The surface that this antibody Fv covered on its target, a Complex 1 LYR protein domain-containing protein from Bilateria, was built mostly from helices, with a short loop alongside. It mixed aromatic and aliphatic side chains with charged ones.

Target sequence: MSNPTLRFKVKQLYKTLLHLGKDYPKGAEYFRSHLHKAFVRQKDVTDVKEIEMLIVRGEFIVKELEALYMLKKYREMKKRYYDTKMKPLISDGKK

Starting Fv: VH: QVQLQQSGPRLVRPSQTLSLTCAISGDSDDALLILWSWIRQSPSRGLEWLGRTLPQFPGTNYYAVSVKSRITVNPDTSRNQFTLQLNSVTPEDTALYYCARSVLNLGYSPAFQYWGQGTLVTVSS VL: QSALTQPASVSGSPGQSITISCTGTSSDLGRGRFISWYQQHPDKAPKVLLYDVWRRASGVSSRFSGSKSGNTASLTISGLQAEDQADYHCSSSEGLSGDVFGGGTKLTVL

Predicted complex (target, then binder):
């Protein structure tokens, strides 16, 4: 019998990664290609401990991408604040 | 094959800035996340990761707590290079400095697979 | 002081097996950490031997194996050979930050 709980986790991880790949800086197609290659490379893995480690690695990548996207958004909001609020004030500092 | 070539001065005076450059050739874009790092080695502290930059996420850098107030790692993706700047050096910064390339892929993540040749930097009057 | 503790030296005779330990905290060696081993010959850059605890890098002999139990990672070298005389470093990573190395172990082949 295959392990249905692990199979469900792998499928959910794939869907989560595919969704996160839409915002990847080099483009969604680039990310999807790497995602596909990674899953094809590991399709014949049957050892439970190895599958669990691969799931942990995938979940780690999800968290790292979420953090990288959040940091990118923060830098964009901080830059917008500087350009709209602080840069005019600094330019008027000669007053 | 990926190759890393280091350059920069080998003697730096205390309180000055240590500056090194790492040029990468033969790079492949088949990795999900590419990490460009600086690592140093001394008899007293062994191997010590200093920091890294992510060329695919400009402005994203990670620094070791021990040096974070003094370090800057700058990518130049157009030249496939990155630099280390370590400010306000003391003789305790005397070490063999390496640049290294690693990746984070889905599945397996080889550690620091590619290393520069190393640059012995002496901090002395 | 290193965050990961390794013995300063180990020795063995050709043909024997030896094990090098790497001990840290649960945050350094716990589940989800990227744990690696490096071999370093004199005047050379480190060379990755193992990653993800037990996986051998390309071209690395099957004489090298790795394991982890609790907060201790282990590198085992079987069928010891003269060229195995080198320094060995363990490392742990959170991925993008928090890389740490052990203090290193000098292996002498008698």
């Amino acid at each position: 019998m295959s392990n249905p709980t692990l199979r469900f986790k792998v499928k959910q991880l794939y869907k989560t990664l595919l969704h996160l790949g839409k915002d990847y800086p080099k483009g969604a197609e680039y990310f999807r290609s790497h995602l596909h290659k990674a899953f094809v490379r590991q399709k014949d893995v049957t050892d439970v401990k190895e599958i669990e480690m691969l799931i942990v690695r995938g979940e780690f990548i999800v968290k790292e991408l979420e953090a990288l996207y959040m940091l990118k958004k923060y830098r964009e909001m901080k830059k917008r604040y500087y350009d709209t609020k602080m840069k005019p004030l600094i330019s008027d500092g000669k007053k | 094959q990926v190759q890393l070539q280091q350059s920069g001065p080998r003697l730096v005076r205390p309180s000055q800035t240590l500056s090194l450059t790492c040029a990468i050739s033969g790079d492949s874009d088949d990795a999900l996340l590419i990490l460009w790092s600086w690592i140093r080695q001394s008899p007293s502290r062994g191997l010590e990761w200093l920091g890294r930059t992510l060329p695919q996420f400009p402005g994203t850098n990670y620094y070791a707590v021990s040096v974070k107030s003094r370090i800057t790692v700058n990518p130049d993706t157009s030249r496939n290079q990155f630099t280390l700047q370590l400010n306000s050096v003391t003789p305790e910064d005397t070490a063999l400095y390496y640049c290294a390339r690693s990746v984070l892929n889905l599945g397996y993540s080889p550690a620091f697979q590619y290393w520069g040749q190393g640059t012995l930097v002496t901090v002395s009057s | 002081q290193s965050a990961l503790t390794q013995p300063a030296s180990v020795s063995g005779s050709p043909g024997q097996s030896i094990t090098i330990s790497c001990t840290g905290t649960s945050s350094d060696l716990g589940r989800g950490r990227f744990i690696s081993w490096y071999q370093q010959h004199p005047d050379k850059a480190p060379k990755v031997l193992l990653y993800d605890v037990w996986r051998r890098a390309s071209g690395v002999s099957s004489r090298f194996s790795g394991s982890k139990s609790g907060n201790t990672a282990s590198l085992t070298i079987s069928g010891l050979q003269a060229e195995d005389q080198a320094d060995y470093h363990c490392s742990s990573s959170e991925g993008l930050s928090g890389d740490v190395f052990g203090g290193g172990t000098k292996l002498t082949v008698l």

All structures and outcomes here were computed predictions, untested by experiment. Numbering runs sequentially along each chain, following no antibody scheme. Binder residues are marked heavy-chain or light-chain, and unmarked residues belong to the target. Each variant was made from, and compared with, the best design so far, called the incumbent.

The first swap was heavy-chain F57->Y in CDR-H2, where the phenylalanine lay against the target's Y24, P25, L68 and Y69. Predicted binding, given this swap, dropped. The tyrosine kept P25 and L68 but lost Y24 and Y69, and heavy-chain Y108 lost its hydrogen bond to E50. The added hydroxyl probably fitted poorly in a largely nonpolar niche, shifting the ring away from its aromatic partners.

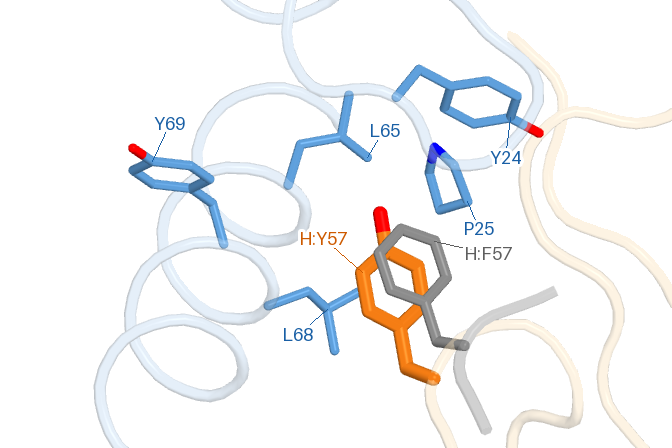
Heavy-chain F57->Y with Y24, P25, L65, L68 and Y69, showing the old side chain in gray, the new one in orange and target residues in blue. The close-ups each come from a single predicted structure, whose polar contacts are dashed; only those that persist from model to model count as bonds in the text.

The next variant paired heavy-chain G59->Y in CDR-H2 with light-chain L96->Y in CDR-L3. The glycine had grazed R75, and the leucine had rested on E64 and L68. This pair weakened predicted affinity. The model could not place the binder reliably, so there were no new contacts to interpret, and neither tyrosine could be blamed alone.

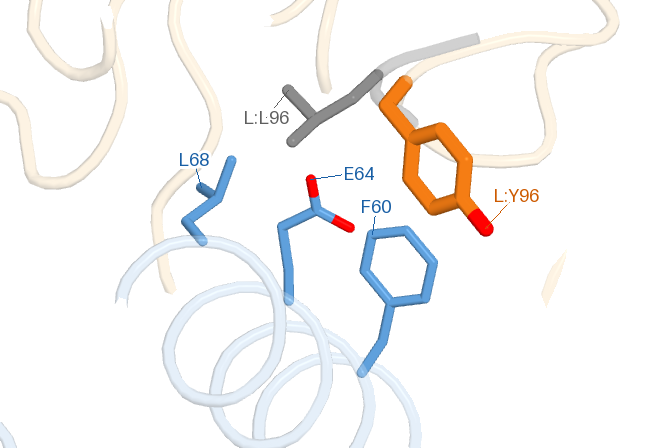
Light-chain L96->Y beside the target's F60, E64 and L68.

Heavy-chain D29->Y replaced a CDR-H1 aspartate that formed a salt bridge with K26 and a backbone hydrogen bond with Y30. Under this swap, modelled affinity held steady. The tyrosine only brushed Y30 and H34, and neighboring backbone bonds disappeared, while heavy-chain L32 gained L35 and heavy-chain F57 gained L65. New packing may have offset the lost polar contacts. A tie did not displace the incumbent.

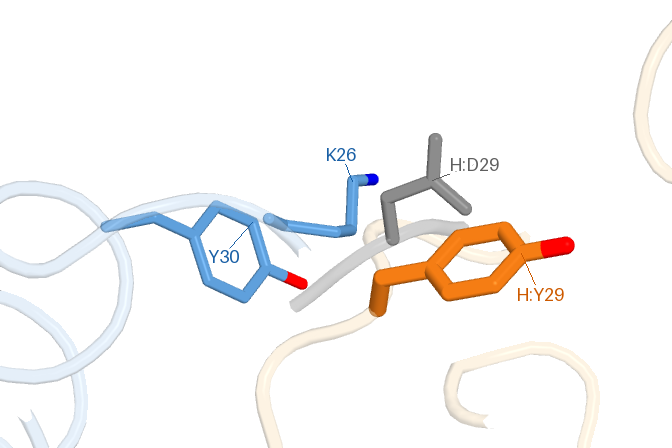
Heavy-chain D29->Y beside the target's K26 and Y30.

Light-chain W54->L altered a CDR-L2 residue that had no consistent contact with the target. Relative to the incumbent, it was predicted to be neutral for binding. The leucine found no partner either, although heavy-chain L106 traded L35 and I61 for F39. The large indole apparently contributed little in this pose.

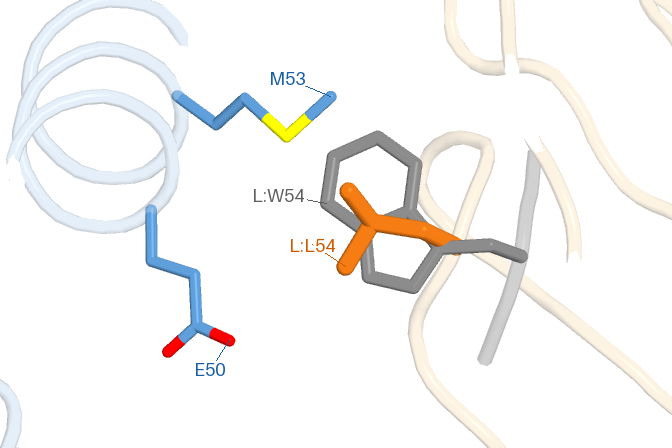
Light-chain W54->L with the target's E50 and M53.

In CDR-H3, heavy-chain N105->D put a negative charge where the asparagine had just skimmed I61. With this swap, predicted binding rose, and the variant became the incumbent. The aspartate lay against H34, hydrogen-bonded to it and formed a salt bridge with R41. Nearby, heavy-chain L106 gained F39 and heavy-chain Y108 gained R41, while CDR-H1 gave up its bonds to K26 and Y30. Aspartate and asparagine are almost the same size, so the benefit probably came from a carboxylate suiting this histidine and arginine patch.

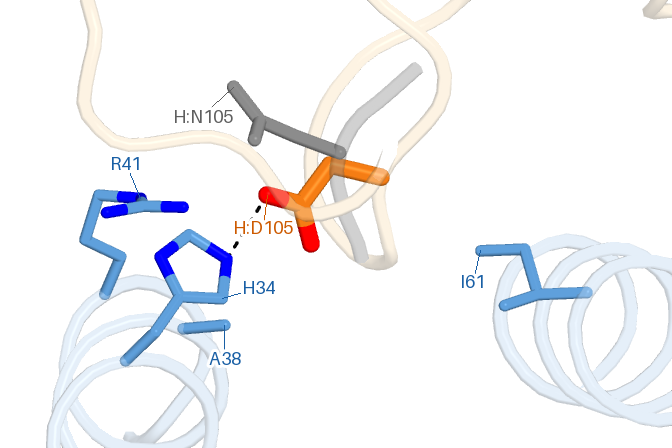
Heavy-chain N105->D among the target's H34, A38, R41 and I61.

Heavy-chain L33->R changed a CDR-H1 leucine in light contact with L65 and L68. The swap greatly weakened predicted affinity, and no dependable bound arrangement emerged. A plausible reason was the cost of pushing a long, charged side chain toward leucines, which offer nothing to replace the water it sheds. Even a lightly engaged position can restrict the chemistry it accepts.

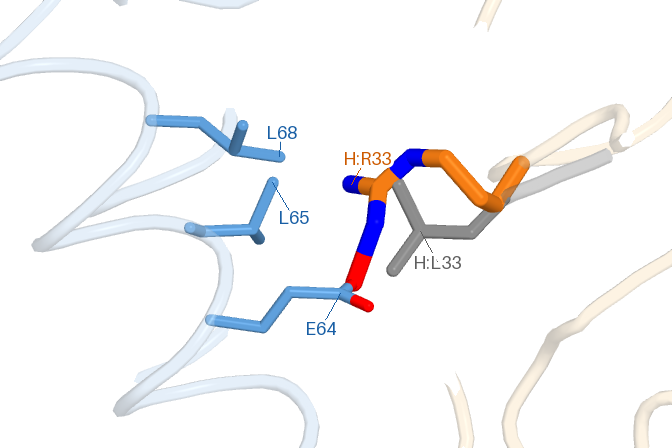
Heavy-chain L33->R near the target's E64, L65 and L68.

Light-chain L96->N revisited the CDR-L3 leucine, which now leaned on E64. Under this swap, computed affinity was about unchanged, and the incumbent stayed. The asparagine preserved that contact and added a hydrogen bond to E64, while light-chain R31 gained a salt bridge with E59. Such bonds often only replace bonds to water, which may explain the lack of a net gain.

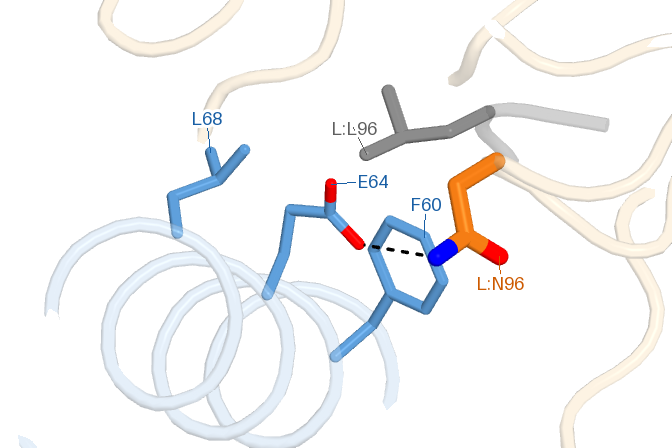
Light-chain L96->N beside the target's F60, E64 and L68.

Heavy-chain A31->V enlarged a CDR-H1 alanine that made glancing contact with Y24 and H34. Against the incumbent, it was predicted to be detrimental to binding. The valine only grazed H34 and R41, heavy-chain Y108 lost R41, and light-chain W54 picked up K49 and M53. These shifts did not clearly explain the decline, though valine's branching next to the backbone might have disturbed the loop.

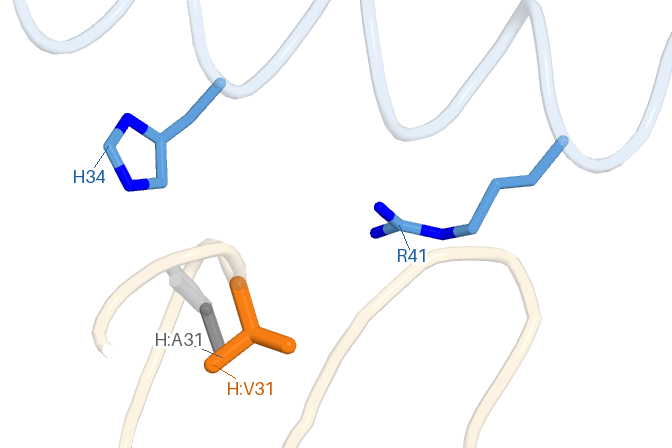
Heavy-chain A31->V with the target's H34 and R41.

Heavy-chain A31->V was then combined with light-chain F34->H, at a CDR-L1 phenylalanine that sat against R57 and F60. Given both swaps, predicted binding dropped. The histidine kept those partners and hydrogen-bonded to R57, while the valine scarcely reached H34. Because the valine had already been unfavorable alone, the result could not show that the histidine did any harm.

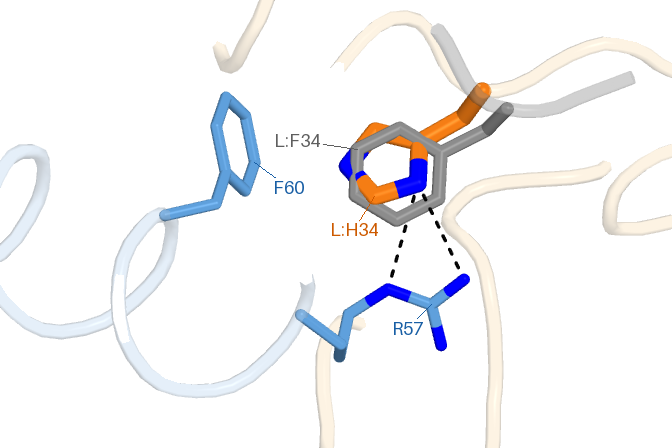
Light-chain F34->H beside the target's R57 and F60.

Heavy-chain L54->I moved the branch point of a CDR-H2 side chain that pressed on L68. It left predicted affinity as it was, and the leucine was retained. The isoleucine met L68 too, and no other contacts changed, suggesting that either aliphatic shape could serve here.

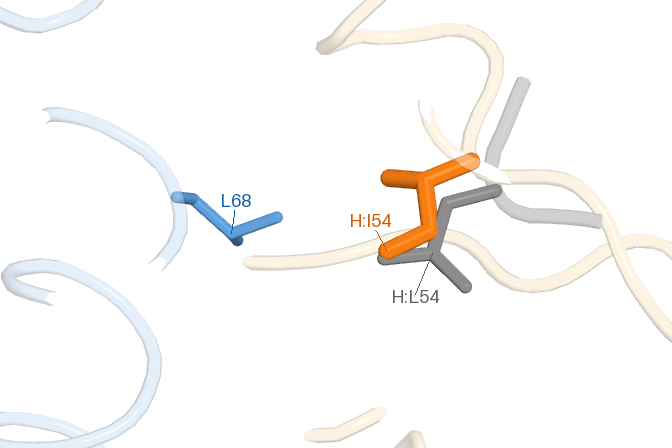
Heavy-chain L54->I next to the target's L68.

Heavy-chain L32->F changed a CDR-H1 leucine that lay against F31 and H34 and made backbone hydrogen bonds with Y24 and H34. Under this swap, predicted affinity went up, giving a new incumbent. The phenylalanine kept the Y24 bond and the packing with F31 and H34, and extended to L35, A38 and I61. The backbone bond with H34 was lost, as was the contact of heavy-chain Y108 with R41. The larger ring probably filled a hydrophobic hollow between helices that leucine had only partly occupied.

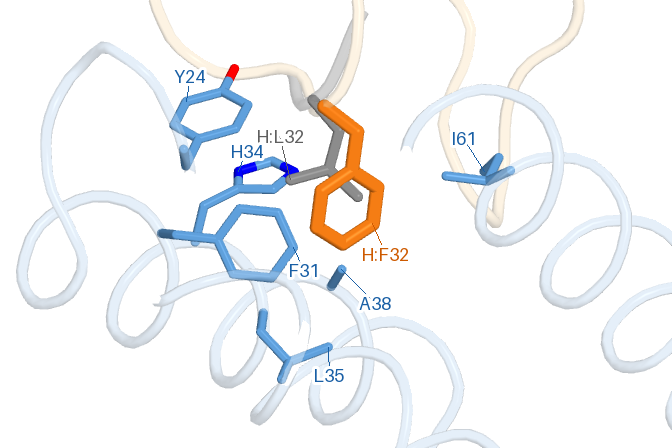
Heavy-chain L32->F among the target's Y24, F31, H34, L35, A38 and I61.

Heavy-chain D29->E lengthened an acidic side chain that had no stable target partner in this incumbent. Modelled binding, given the glutamate, stayed level, and the swap was not kept. The extra methylene brought no lasting contact, so the interface presumably had little to gain or lose.

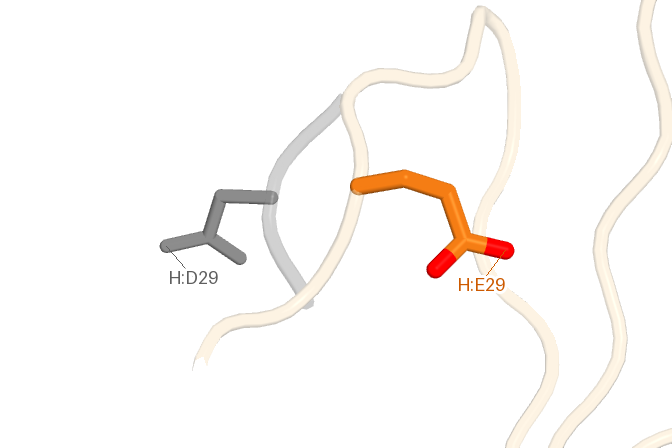
Heavy-chain D29->E, with the old binder laid onto the new pose and no target residue close enough to draw.

Another variant joined heavy-chain L54->V to light-chain G95->S in CDR-L3. The leucine had rested on L68, and the glycine had just reached F60. Together they improved predicted affinity, and both entered the incumbent. The valine only brushed L68, and the serine lightly met F60 and E64. The clearer gains lay elsewhere: heavy-chain P58 made a backbone hydrogen bond with R75, heavy-chain Y62 in the framework settled against L71, and heavy-chain L106 met I61. The loops may have seated themselves better, but neither swap was tried alone, so the credit could not be divided.

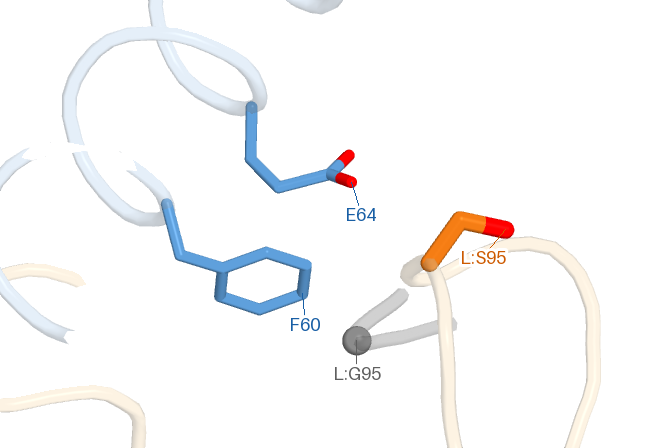
Light-chain G95->S with the target's F60 and E64, the old binder laid onto the new pose.

Heavy-chain A31->W came with light-chain R55->H in CDR-L2. The alanine had skimmed Y24 and H34, and the arginine had lain along M53. Under these swaps, expected affinity held steady, and the incumbent remained. The tryptophan made the same faint contacts as alanine, while the histidine hydrogen-bonded to E50. In CDR-H3, heavy-chain D105 regained a salt bridge with R41, heavy-chain L106 traded I61 for contacts with the target's L54 and R57, and heavy-chain S109 lost its bond to R57. Gains and losses may have cancelled. Size alone therefore seemed a doubtful explanation for the earlier valine result.

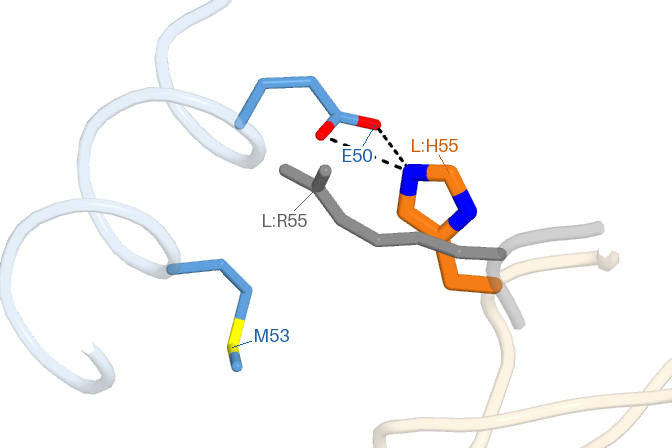
Light-chain R55->H beside the target's E50 and M53.

Heavy-chain A31->E was paired with heavy-chain F32->L. This changed both the alanine near Y24 and H34 and the ring that touched F31, H34, L35, A38 and I61. Relative to the incumbent, the pair was predicted to harm binding. The leucine lost L35, A38 and I61, and the glutamate only grazed Y24, Y30 and H34. Hydrogen bonds from heavy-chain S109 to R57 and from light-chain L96 to E64 also disappeared. Reopening the hollow was a likely cause, since filling it had helped, though the glutamate may have contributed.

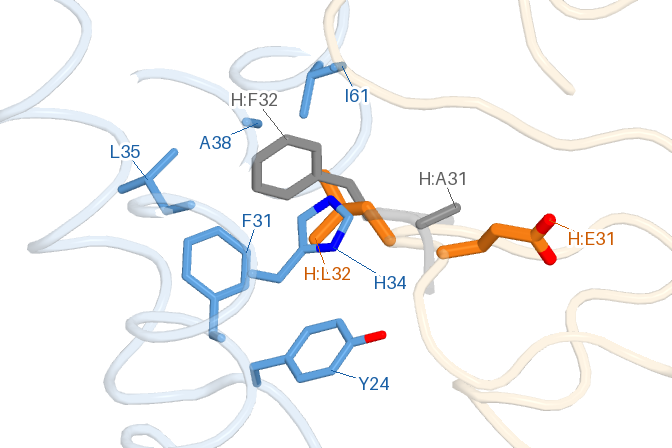
Heavy-chain F32->L and heavy-chain A31->E with the target's Y24, F31, H34, L35, A38 and I61.

Heavy-chain D30->S removed a CDR-H1 carboxylate, at a residue that hydrogen-bonded to H34 and formed a salt bridge with K37. Predicted binding, given the serine, stayed level, and the aspartate was kept. The serine held H34 through a backbone hydrogen bond but lost K37, suggesting that this salt bridge was worth little overall.

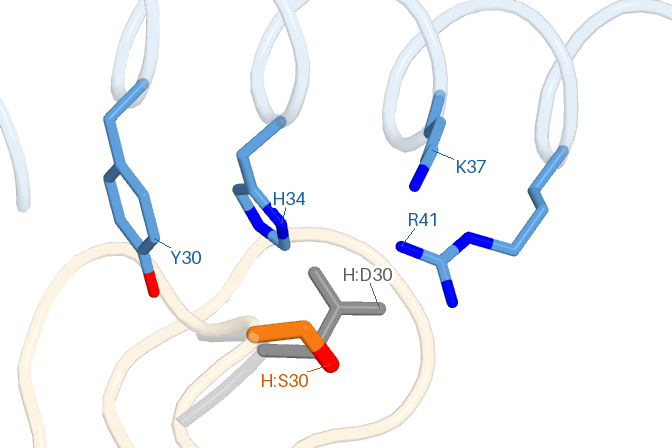
Heavy-chain D30->S near the target's Y30, H34, K37 and R41.

Heavy-chain L106->F and light-chain F34->W enlarged side chains in CDR-H3 and CDR-L1. The leucine had contacted F39 and I61, and the light-chain phenylalanine had spread across M53, V56, R57 and F60. Under this pair, predicted affinity went down sharply. The new heavy-chain ring reached L13, L17, A38, F39, G58 and I61, but the tryptophan kept only R57. Heavy-chain Y108 gained R41, whereas heavy-chain Y62 lost L71, heavy-chain S109 lost R57 and light-chain R33 lost V56. The added bulk may have levered the binder off the helix carrying V56 to L71, though either swap could have been responsible. Richer packing at one residue did not ensure a better interface.

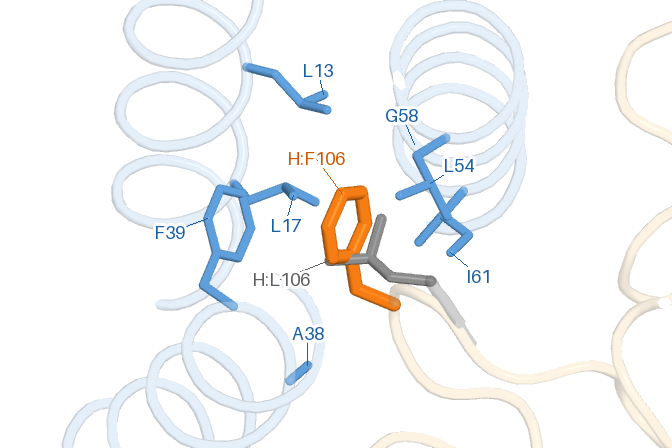
Heavy-chain L106->F among the target's L13, L17, A38, F39, L54, G58 and I61.

The best design overall carried heavy-chain L32->F, L54->V and N105->D together with light-chain G95->S. Its predicted binding was far better than that of the start, and its interface was modelled with confidence.

Final Fv: VH: QVQLQQSGPRLVRPSQTLSLTCAISGDSDDAFLILWSWIRQSPSRGLEWLGRTVPQFPGTNYYAVSVKSRITVNPDTSRNQFTLQLNSVTPEDTALYYCARSVLDLGYSPAFQYWGQGTLVTVSS VL: QSALTQPASVSGSPGQSITISCTGTSSDLGRGRFISWYQQHPDKAPKVLLYDVWRRASGVSSRFSGSKSGNTASLTISGLQAEDQADYHCSSSESLSGDVFGGGTKLTVL

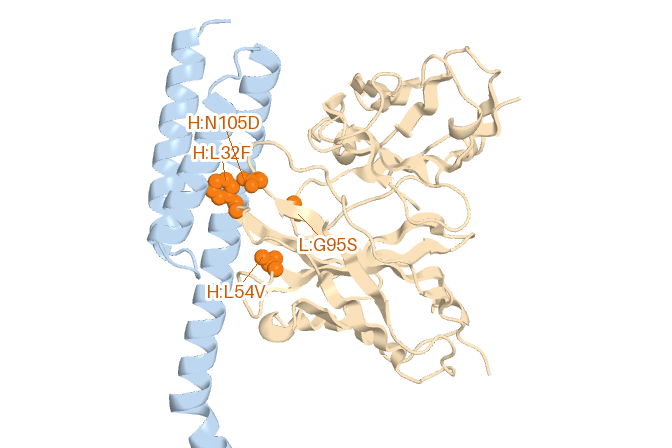
The whole final complex, with the target in pale blue, the binder in pale orange and side chains that differ from the start as orange spheres.

For this target, the predictions favored well-fitted nonpolar contacts supported by selected polar ones. Phenylalanine was preferred at heavy-chain 32, reaching F31, H34, L35, A38 and I61, and at heavy-chain 57, between the Y24 loop and L65, L68 and Y69. Aspartate was preferred at heavy-chain 105, where its hydrogen bond to H34 remained in the final model although the salt bridge with R41 came and went. Valine at heavy-chain 54 and serine at light-chain 95 were favored as a pair. Leucines at heavy-chain 33, 104 and 106 and phenylalanine at light-chain 34 covered more of the helical surface, while light-chain D52 paired with R57.

The predictions disfavored arginine at heavy-chain 33, tyrosine at heavy-chain 57 and valine at heavy-chain 31. They also went against placing tyrosines at both heavy-chain 59 and light-chain 96, and strongly against enlarging heavy-chain 106 and light-chain 34 together. There was more freedom at heavy-chain 29 and 30 and light-chain 54, where the swaps tried left predicted binding about the same.